Side-chain replacements in a minibinder against a NADAR domain-containing protein

The target is a NADAR domain-containing protein from Bdelloidea.

Target sequence: MTSEPVHFYGRNKPFNEFSNFHEAPIELDGYTWPTTEHYFQAQKFVHDQEHYLHVLNLPAPRAAFNYVRTYKSFVRPDWADVKDEVMLKACMAKFGQHKELKDLLLSTGDRLLVEHTENDSYWGDGGDGSGRNQLGITLMKNGFSTEIHERVAAFGDAGGSFAL

Starting binder: MIKQLIRLLHRAFRRYVAKNPGIDPEHRARIEALFDELEAKNLTLSQVKQALQDAFDTPERRRILLQVVEELEKLEGQ

Here is the predicted structure of the unmutated complex.
């Protein structure tokens, strides 16, 4: 039997830590990003330093999200080709740099991770499960990779043959 | 979504093999058969993880598994 899905979206709900809006600063590409949302939205402007640094310094992830809607003509032409890779890189940094978040991600076990929102059918489930849930897939890849690294490290420690 | 992950892992393994032609041919063949079996079944993530751990069962093979996971991390966006 499979466990119930982890549904996440929005502030002050269980598992809101999985949202890109959750405040967990990350060190990435030479900067400290307030959230994965800031990082993700800024990468749309990777060849436009003025817009890139502006997004970095916005006070909230909502502002970063809204900024791109205002300046969408400046978004890199290859965005559709790179956005999934950008999201995974951001998530790997977030869950790699915050032990409590890593532990939370690993604690979900076999549960499907679902960004449950009517507002997004690419990254989320579209509210009715018809969406791609690409953020959920990204988090599952992140958790899978993290757990394999942990299992391999733990085997080496448990093996003990390298301890003197 | 689990079968999608299995297909991505299989592609990552093939990318690893392309970069490392010296891999033990018997182990390579066993891993190829494993991915075919995993894709054909309706496994949980825990079962997939355990099957991979069991198949990469020496320190050298576990190092290979880590490099395959590194290839997986590069596949989205290509």
């Amino acid at each position: 039997m499979t466990s119930e899905p982890v549904h996440f979206y929005g502030r002050n709900k269980p598992f809101n830590e999985f949202s890109n809006f959750h405040e967990a600063p990350i060190e990435l590409d030479g900067y400290t990003w307030p959230t994965t949302e800031h990082y993700f939205q800024a990468q749309k402007f990777v060849h436009d330093q003025e817009h890139y640094l502006h997004v970095l310094n916005l006070p909230a992830p909502r502002a970063a999200f809204n900024y791109v809607r205002t300046y969408k003509s400046f978004v890199r032409p290859d965005w559709a080709d790179v956005k999934d890779e950008v999201m995974l890189k951001a998530c790997m940094a977030k869950f790699g740099q915050h032990k409590e978040l890593k532990d939370l991600l690993l604690s979900t076990g076999d549960r499907l991770l679902v960004e449950h929102t009517e507002n997004d059918s690419y990254w989320g489930d579209g509210g009715d499960g018809s969406g791609r849930n690409q953020l959920g897939i990204t988090l599952m890849k992140n958790g899978f990779s993290t757990e394999i690294h942990e299992r391999v490290a733990a085997f080496g420690d448990a093996g003990g043959s390298f301890a003197l | 979504m689990i079968k999608q992950l299995i297909r991505l892992l299989h592609r990552a393994f093939r990318r690893y093999v392309a970069k490392n032609p010296g891999i033990d041919p018997e182990h390579r063949a066993r891993i190829e058969a494993l991915f075919d079996e995993l894709e054909a079944k309706n496994l949980t993530l825990s079962q997939v993880k355990q099957a991979l751990q069991d198949a990469f069962d020496t320190p050298e093979r576990r190092r290979i598994l880590l490099q395959v996971v590194e290839e997986l991390e590069k596949l989205e966006g290509q």

All structures and changes in binding here come from computation, not experiment.

Step 1. R62A shortens a binder arginine in helix 4 that rests against the target's Val152 and Phe155. The replacement is predicted to be harmful and is dropped. The binder can no longer be placed reliably, which suggests that the long side chain helps seat it.

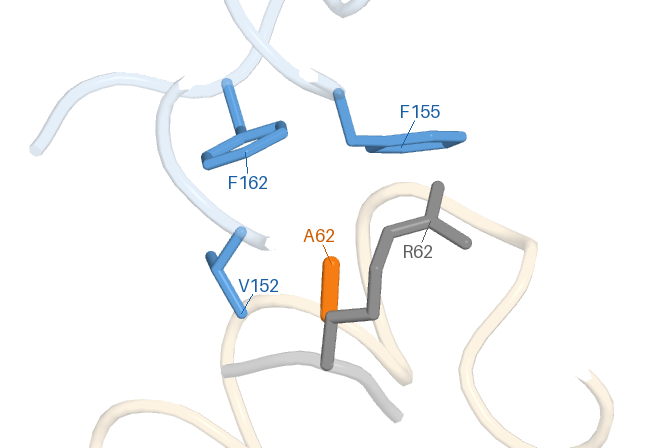
R62A, with the old side chain in gray, the new one in orange, and target residues Val152, Phe155 and Phe162 in blue. The close-ups each come from a single predicted structure, whose polar contacts are dashed; some don't hold up in repeat predictions, and the text doesn't count them.

Step 2. Q53V changes a glutamine in binder helix 3 that only grazes the target's Arg151. This is predicted to be very helpful and is carried forward. Val53 lies against target Arg151 and Phe155, while the binder's Gln50 gains a hydrogen bond to that arginine. A compact hydrophobic group probably suits the aromatic ring and the arginine's carbon stem better than an amide does.

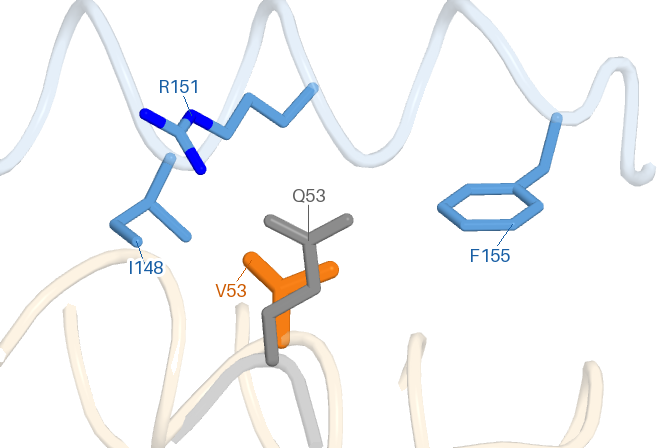
Q53V beside target residues Ile148, Arg151 and Phe155.

Step 3. L45R replaces a helix 3 leucine that touches the target's Asp110 and hydrogen-bonds to it through the backbone. It is predicted to be very harmful, so leucine stays. The arginine keeps those contacts, reaches target Met140 and bonds to the backbone of target Gly109, none of which explains the loss. One possibility is the cost of a positive charge one turn from the binder's Lys49.

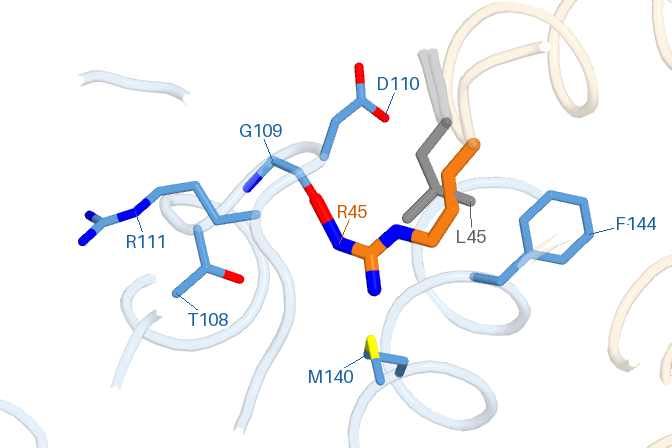
L45R with target residues Gly109, Asp110, Met140 and Phe144.

Step 4. K49V + L72Y alters two binder helices. Lys49, in helix 3, lies along target Phe144, Glu147 and Ile148 and forms a salt bridge with the glutamate; Leu72, in helix 4, touches target Lys141. The pair is predicted to be helpful and joins the best design so far. Val49 keeps the same neighbors without the salt bridge, Tyr72 meets target Phe144, and binder Glu76 pairs with target Lys141. Better nonpolar cover around Phe144 may be responsible, but neither replacement can be credited alone.

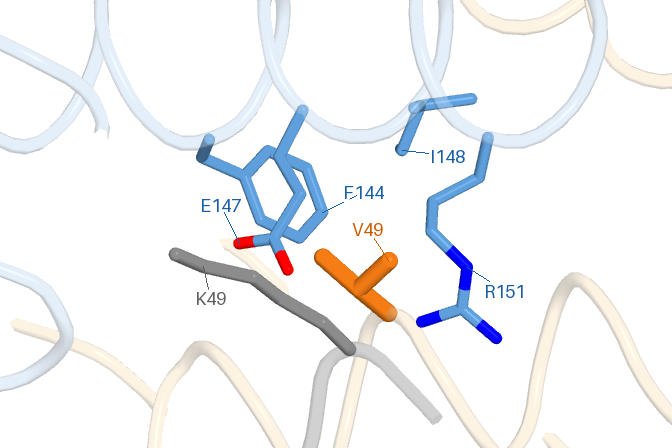
K49V among target residues Phe144, Glu147, Ile148 and Arg151.

Step 5. L5H puts histidine in helix 1, where the binder's leucine sits against target Phe144. Predicted to be harmful, it is set aside. The binder shifts, leaving His5 only brushing target Val152 and Gly156. A polar ring is probably a poor substitute in this hydrophobic contact.

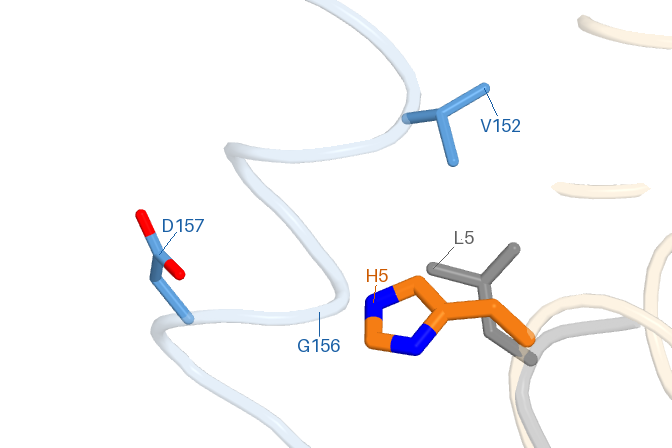
L5H near target residues Val152, Gly156 and Asp157, with the old binder laid onto the new pose.

Step 6. R62E reverses the charge of binder Arg62, which now forms a salt bridge with target Asp157 as well as touching Val152 and Phe155. The reversal is predicted to be very harmful and is not kept. Glu62 retains both nonpolar neighbors but loses the bridge, and binder Val53 parts from target Phe155. The likely cause is that attraction to the aspartate gives way to repulsion.

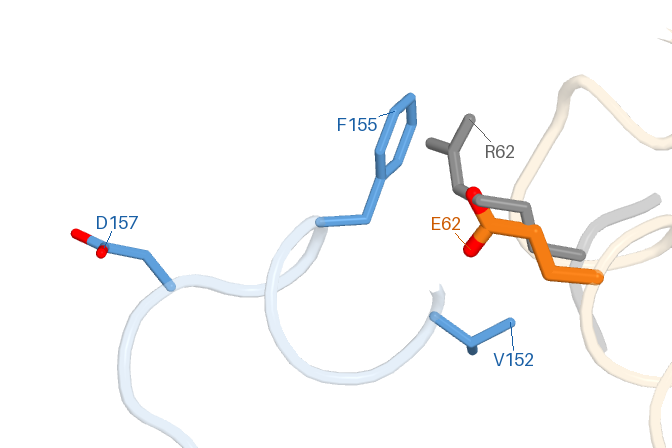
R62E with target residues Val152, Phe155 and Asp157.

Step 7. Q50L replaces the helix 3 glutamine that hydrogen-bonds to target Arg151. The change is predicted to be harmless, but it brings no gain and Gln50 remains. Leu50 contacts target Leu164 in a different binding arrangement, so the comparison says little about the value of the original hydrogen bond.

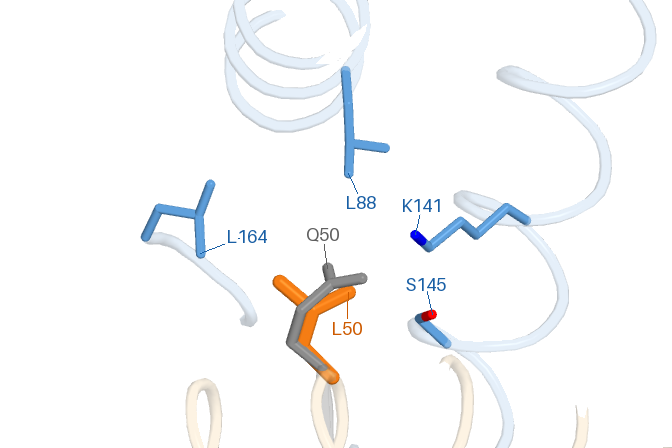
Q50L with target residues Leu88, Lys141, Ser145 and Leu164, the old binder superimposed on the new pose.

Step 8. Y72W + G77H changes the binder's Tyr72, which leans on target Phe144, and Gly77, a loop residue that scarcely reaches target Glu85. Together they are predicted to be harmful, and both are discarded. Trp72 spreads over target Lys141, Phe144 and Ser145, and His77 meets target Ile137. Meanwhile, binder Thr44 and Leu45 lose contact with target Asp110 and Met140, respectively. The added bulk may unsettle helix 3, though either replacement could be the cause.

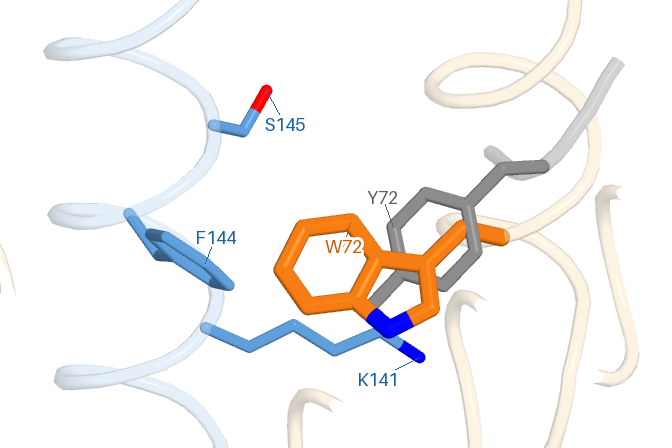
Y72W beside target residues Lys141, Phe144 and Ser145.

Step 9. L45R is made in a binder that now carries Val49 and Tyr72. Here Leu45 touches target Met140 and Phe144 and has its backbone hydrogen bond to target Asp110. The replacement is predicted to be helpful and is kept. Arg45 preserves that bond, adds hydrogen bonds to the target backbone at Leu106 and Gly109, lies against Gly143 and Phe144, and forms a salt bridge with target Glu147. That glutamate pairs with binder Lys49 in the starting design, so removing the lysine has plausibly freed it for arginine. The contrast with step 3 shows how much a replacement depends on its surroundings.

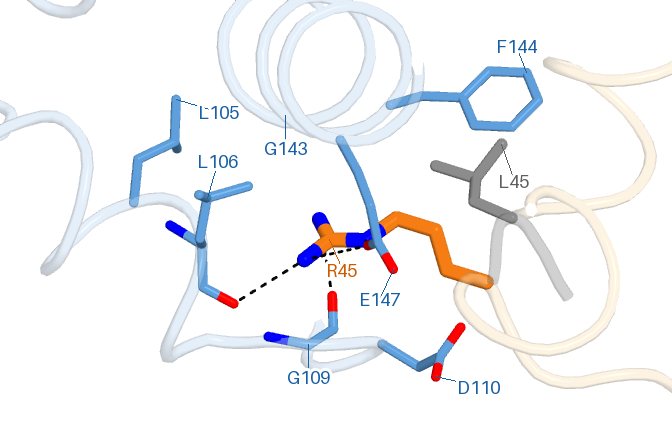
L45R among target residues Leu106, Gly109, Asp110, Gly143, Phe144 and Glu147.

Step 10. L5F + V48L enlarges two binder residues: Leu5, which touches target Met140, Lys141 and Phe144, and Val48 in helix 3, which also touches Phe144. The combination is predicted to be harmless, with no advantage, and is not adopted. Phe5 adds target Ile137 to its neighbors, while Leu48 hardly reaches Phe144. A gain and a loss may cancel, or both positions may simply tolerate larger hydrophobic groups.

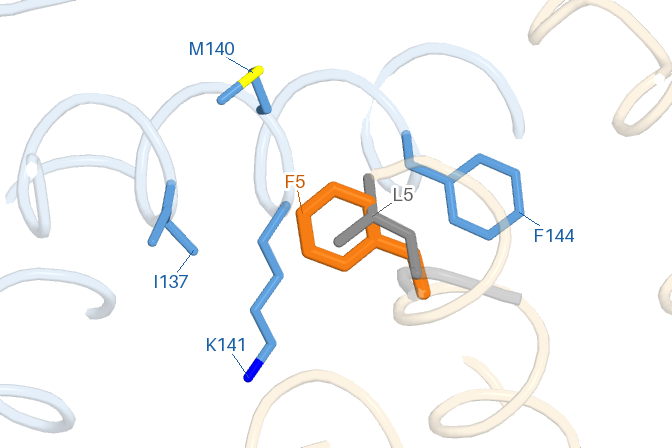
L5F with target residues Ile137, Met140, Lys141 and Phe144.

Step 11. R45M + R62W exchanges two binder arginines for hydrophobic residues. Arg45 bonds to the target backbone and pairs with target Glu147; Arg62 covers target Val152 and Phe155 and pairs with Asp157. This step is predicted to be very harmful, and both arginines stay. Met45 keeps only the backbone bond to target Asp110 and the contact with Phe144, while Trp62 touches target Val152, Phe155 and Phe162. The extra aromatic contact apparently cannot repay the lost salt bridges and hydrogen bonds, though each position's share is unknown.

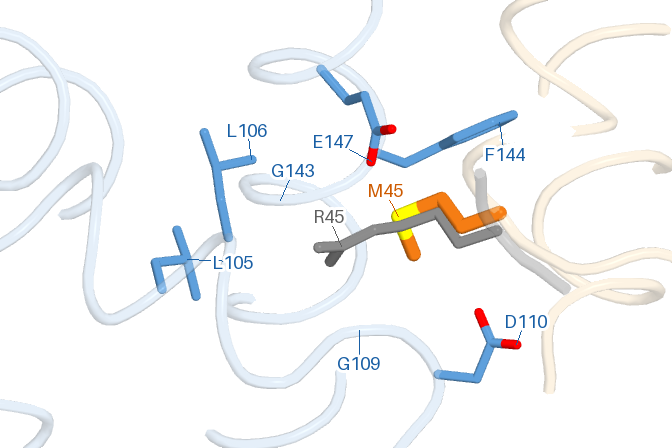
R45M among target residues Leu106, Gly109, Asp110, Phe144 and Glu147.

Step 12. H27L changes a histidine in binder helix 2 that has no consistent contact with the target. It is predicted to be very harmful and is rejected. Leu27 has no lasting contact either, yet the binder docks differently. The contacts offer no explanation; an effect on the binder's own fold is possible.

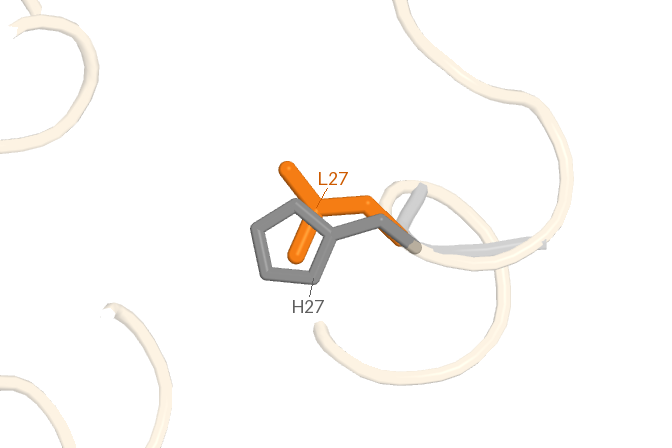
H27L, with the old binder laid onto the new pose and no target residue close enough to draw.

Step 13. E73D shortens a helix 4 glutamate that touches target Leu88 and Met92 and hydrogen-bonds to target Ser145. The shorter acid is predicted to be harmless, leaving the best design so far unchanged. Of those three partners, Asp73 loses only Leu88, which suggests that this contact is dispensable.

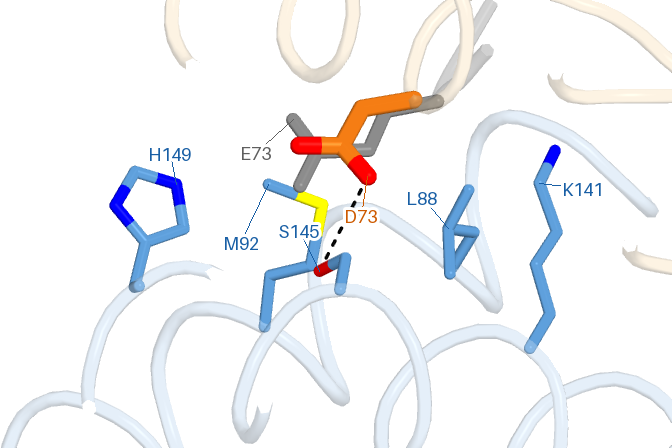
E73D with target residues Leu88, Met92, Lys141, Ser145 and His149.

Step 14. L8Y replaces a helix 1 leucine lying against target Lys141. Tyrosine is predicted to be harmless but no better, so leucine is retained. Tyr8 touches the same lysine, whose carbon chain can probably rest against either side chain.

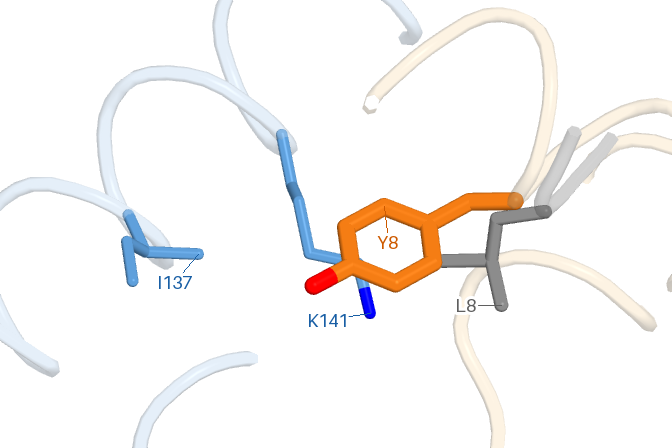
L8Y beside target residues Ile137 and Lys141.

Step 15. E70I replaces a helix 4 glutamate that has no regular partner on the target. The replacement is predicted to be harmless and, offering no gain, is left out. Ile70 finds no partner either, consistent with a position outside the interface.

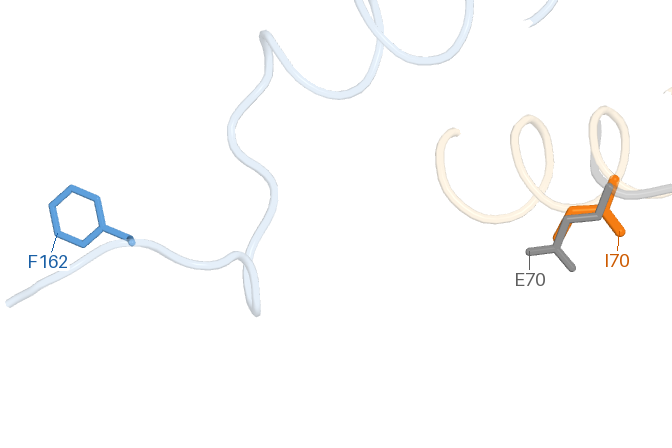
E70I with target residue Phe162.

The best design overall comes from step 9 and carries L45R + K49V + Q53V + L72Y. It is predicted to bind far better than the starting binder, and its interface is modelled with confidence.

Final binder: MIKQLIRLLHRAFRRYVAKNPGIDPEHRARIEALFDELEAKNLTRSQVVQALVDAFDTPERRRILLQVVEEYEKLEGQ

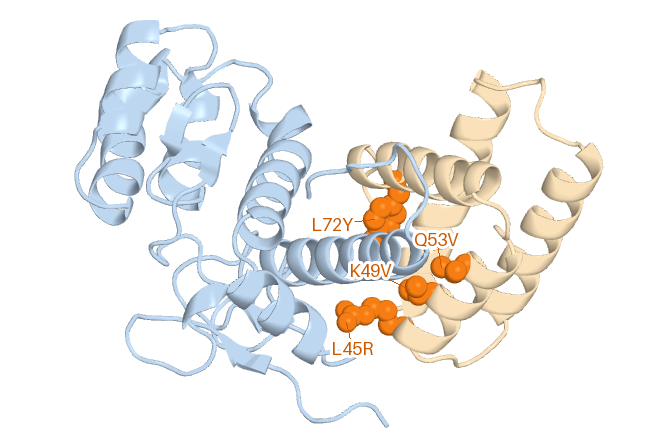
The final complex, with the target in pale blue, the binder in pale orange, and side chains that differ from the start as orange spheres.

The predictions favor a binder that surrounds the target's Phe144 with nonpolar side chains, here Ile2, Leu5, Leu9, Val48, Val49, Leu52 and the ring of Tyr72. Binder Leu65, Leu66 and Val69 continue this surface along target Ile148 and Val152, although they are never varied. At binder position 53, a compact hydrophobic residue facing target Phe155 is strongly favored over glutamine.

They also favor an arginine at each end of this patch: binder Arg62 beside target Val152, Phe155 and Asp157, and binder Arg45 reaching target Glu147 and the nearby backbone. Arg45 is favored only in the design with Val49 and Tyr72, and is strongly disfavored in the one with Lys49 and Leu72.

Binder positions 8, 70 and 73 tolerate the replacements tried. The predictions argue against histidine at 5, alanine or glutamate at 62, trading both arginines for hydrophobic residues, and combining Trp72 with His77. They also argue against leucine at 27, even though that position lies away from the target.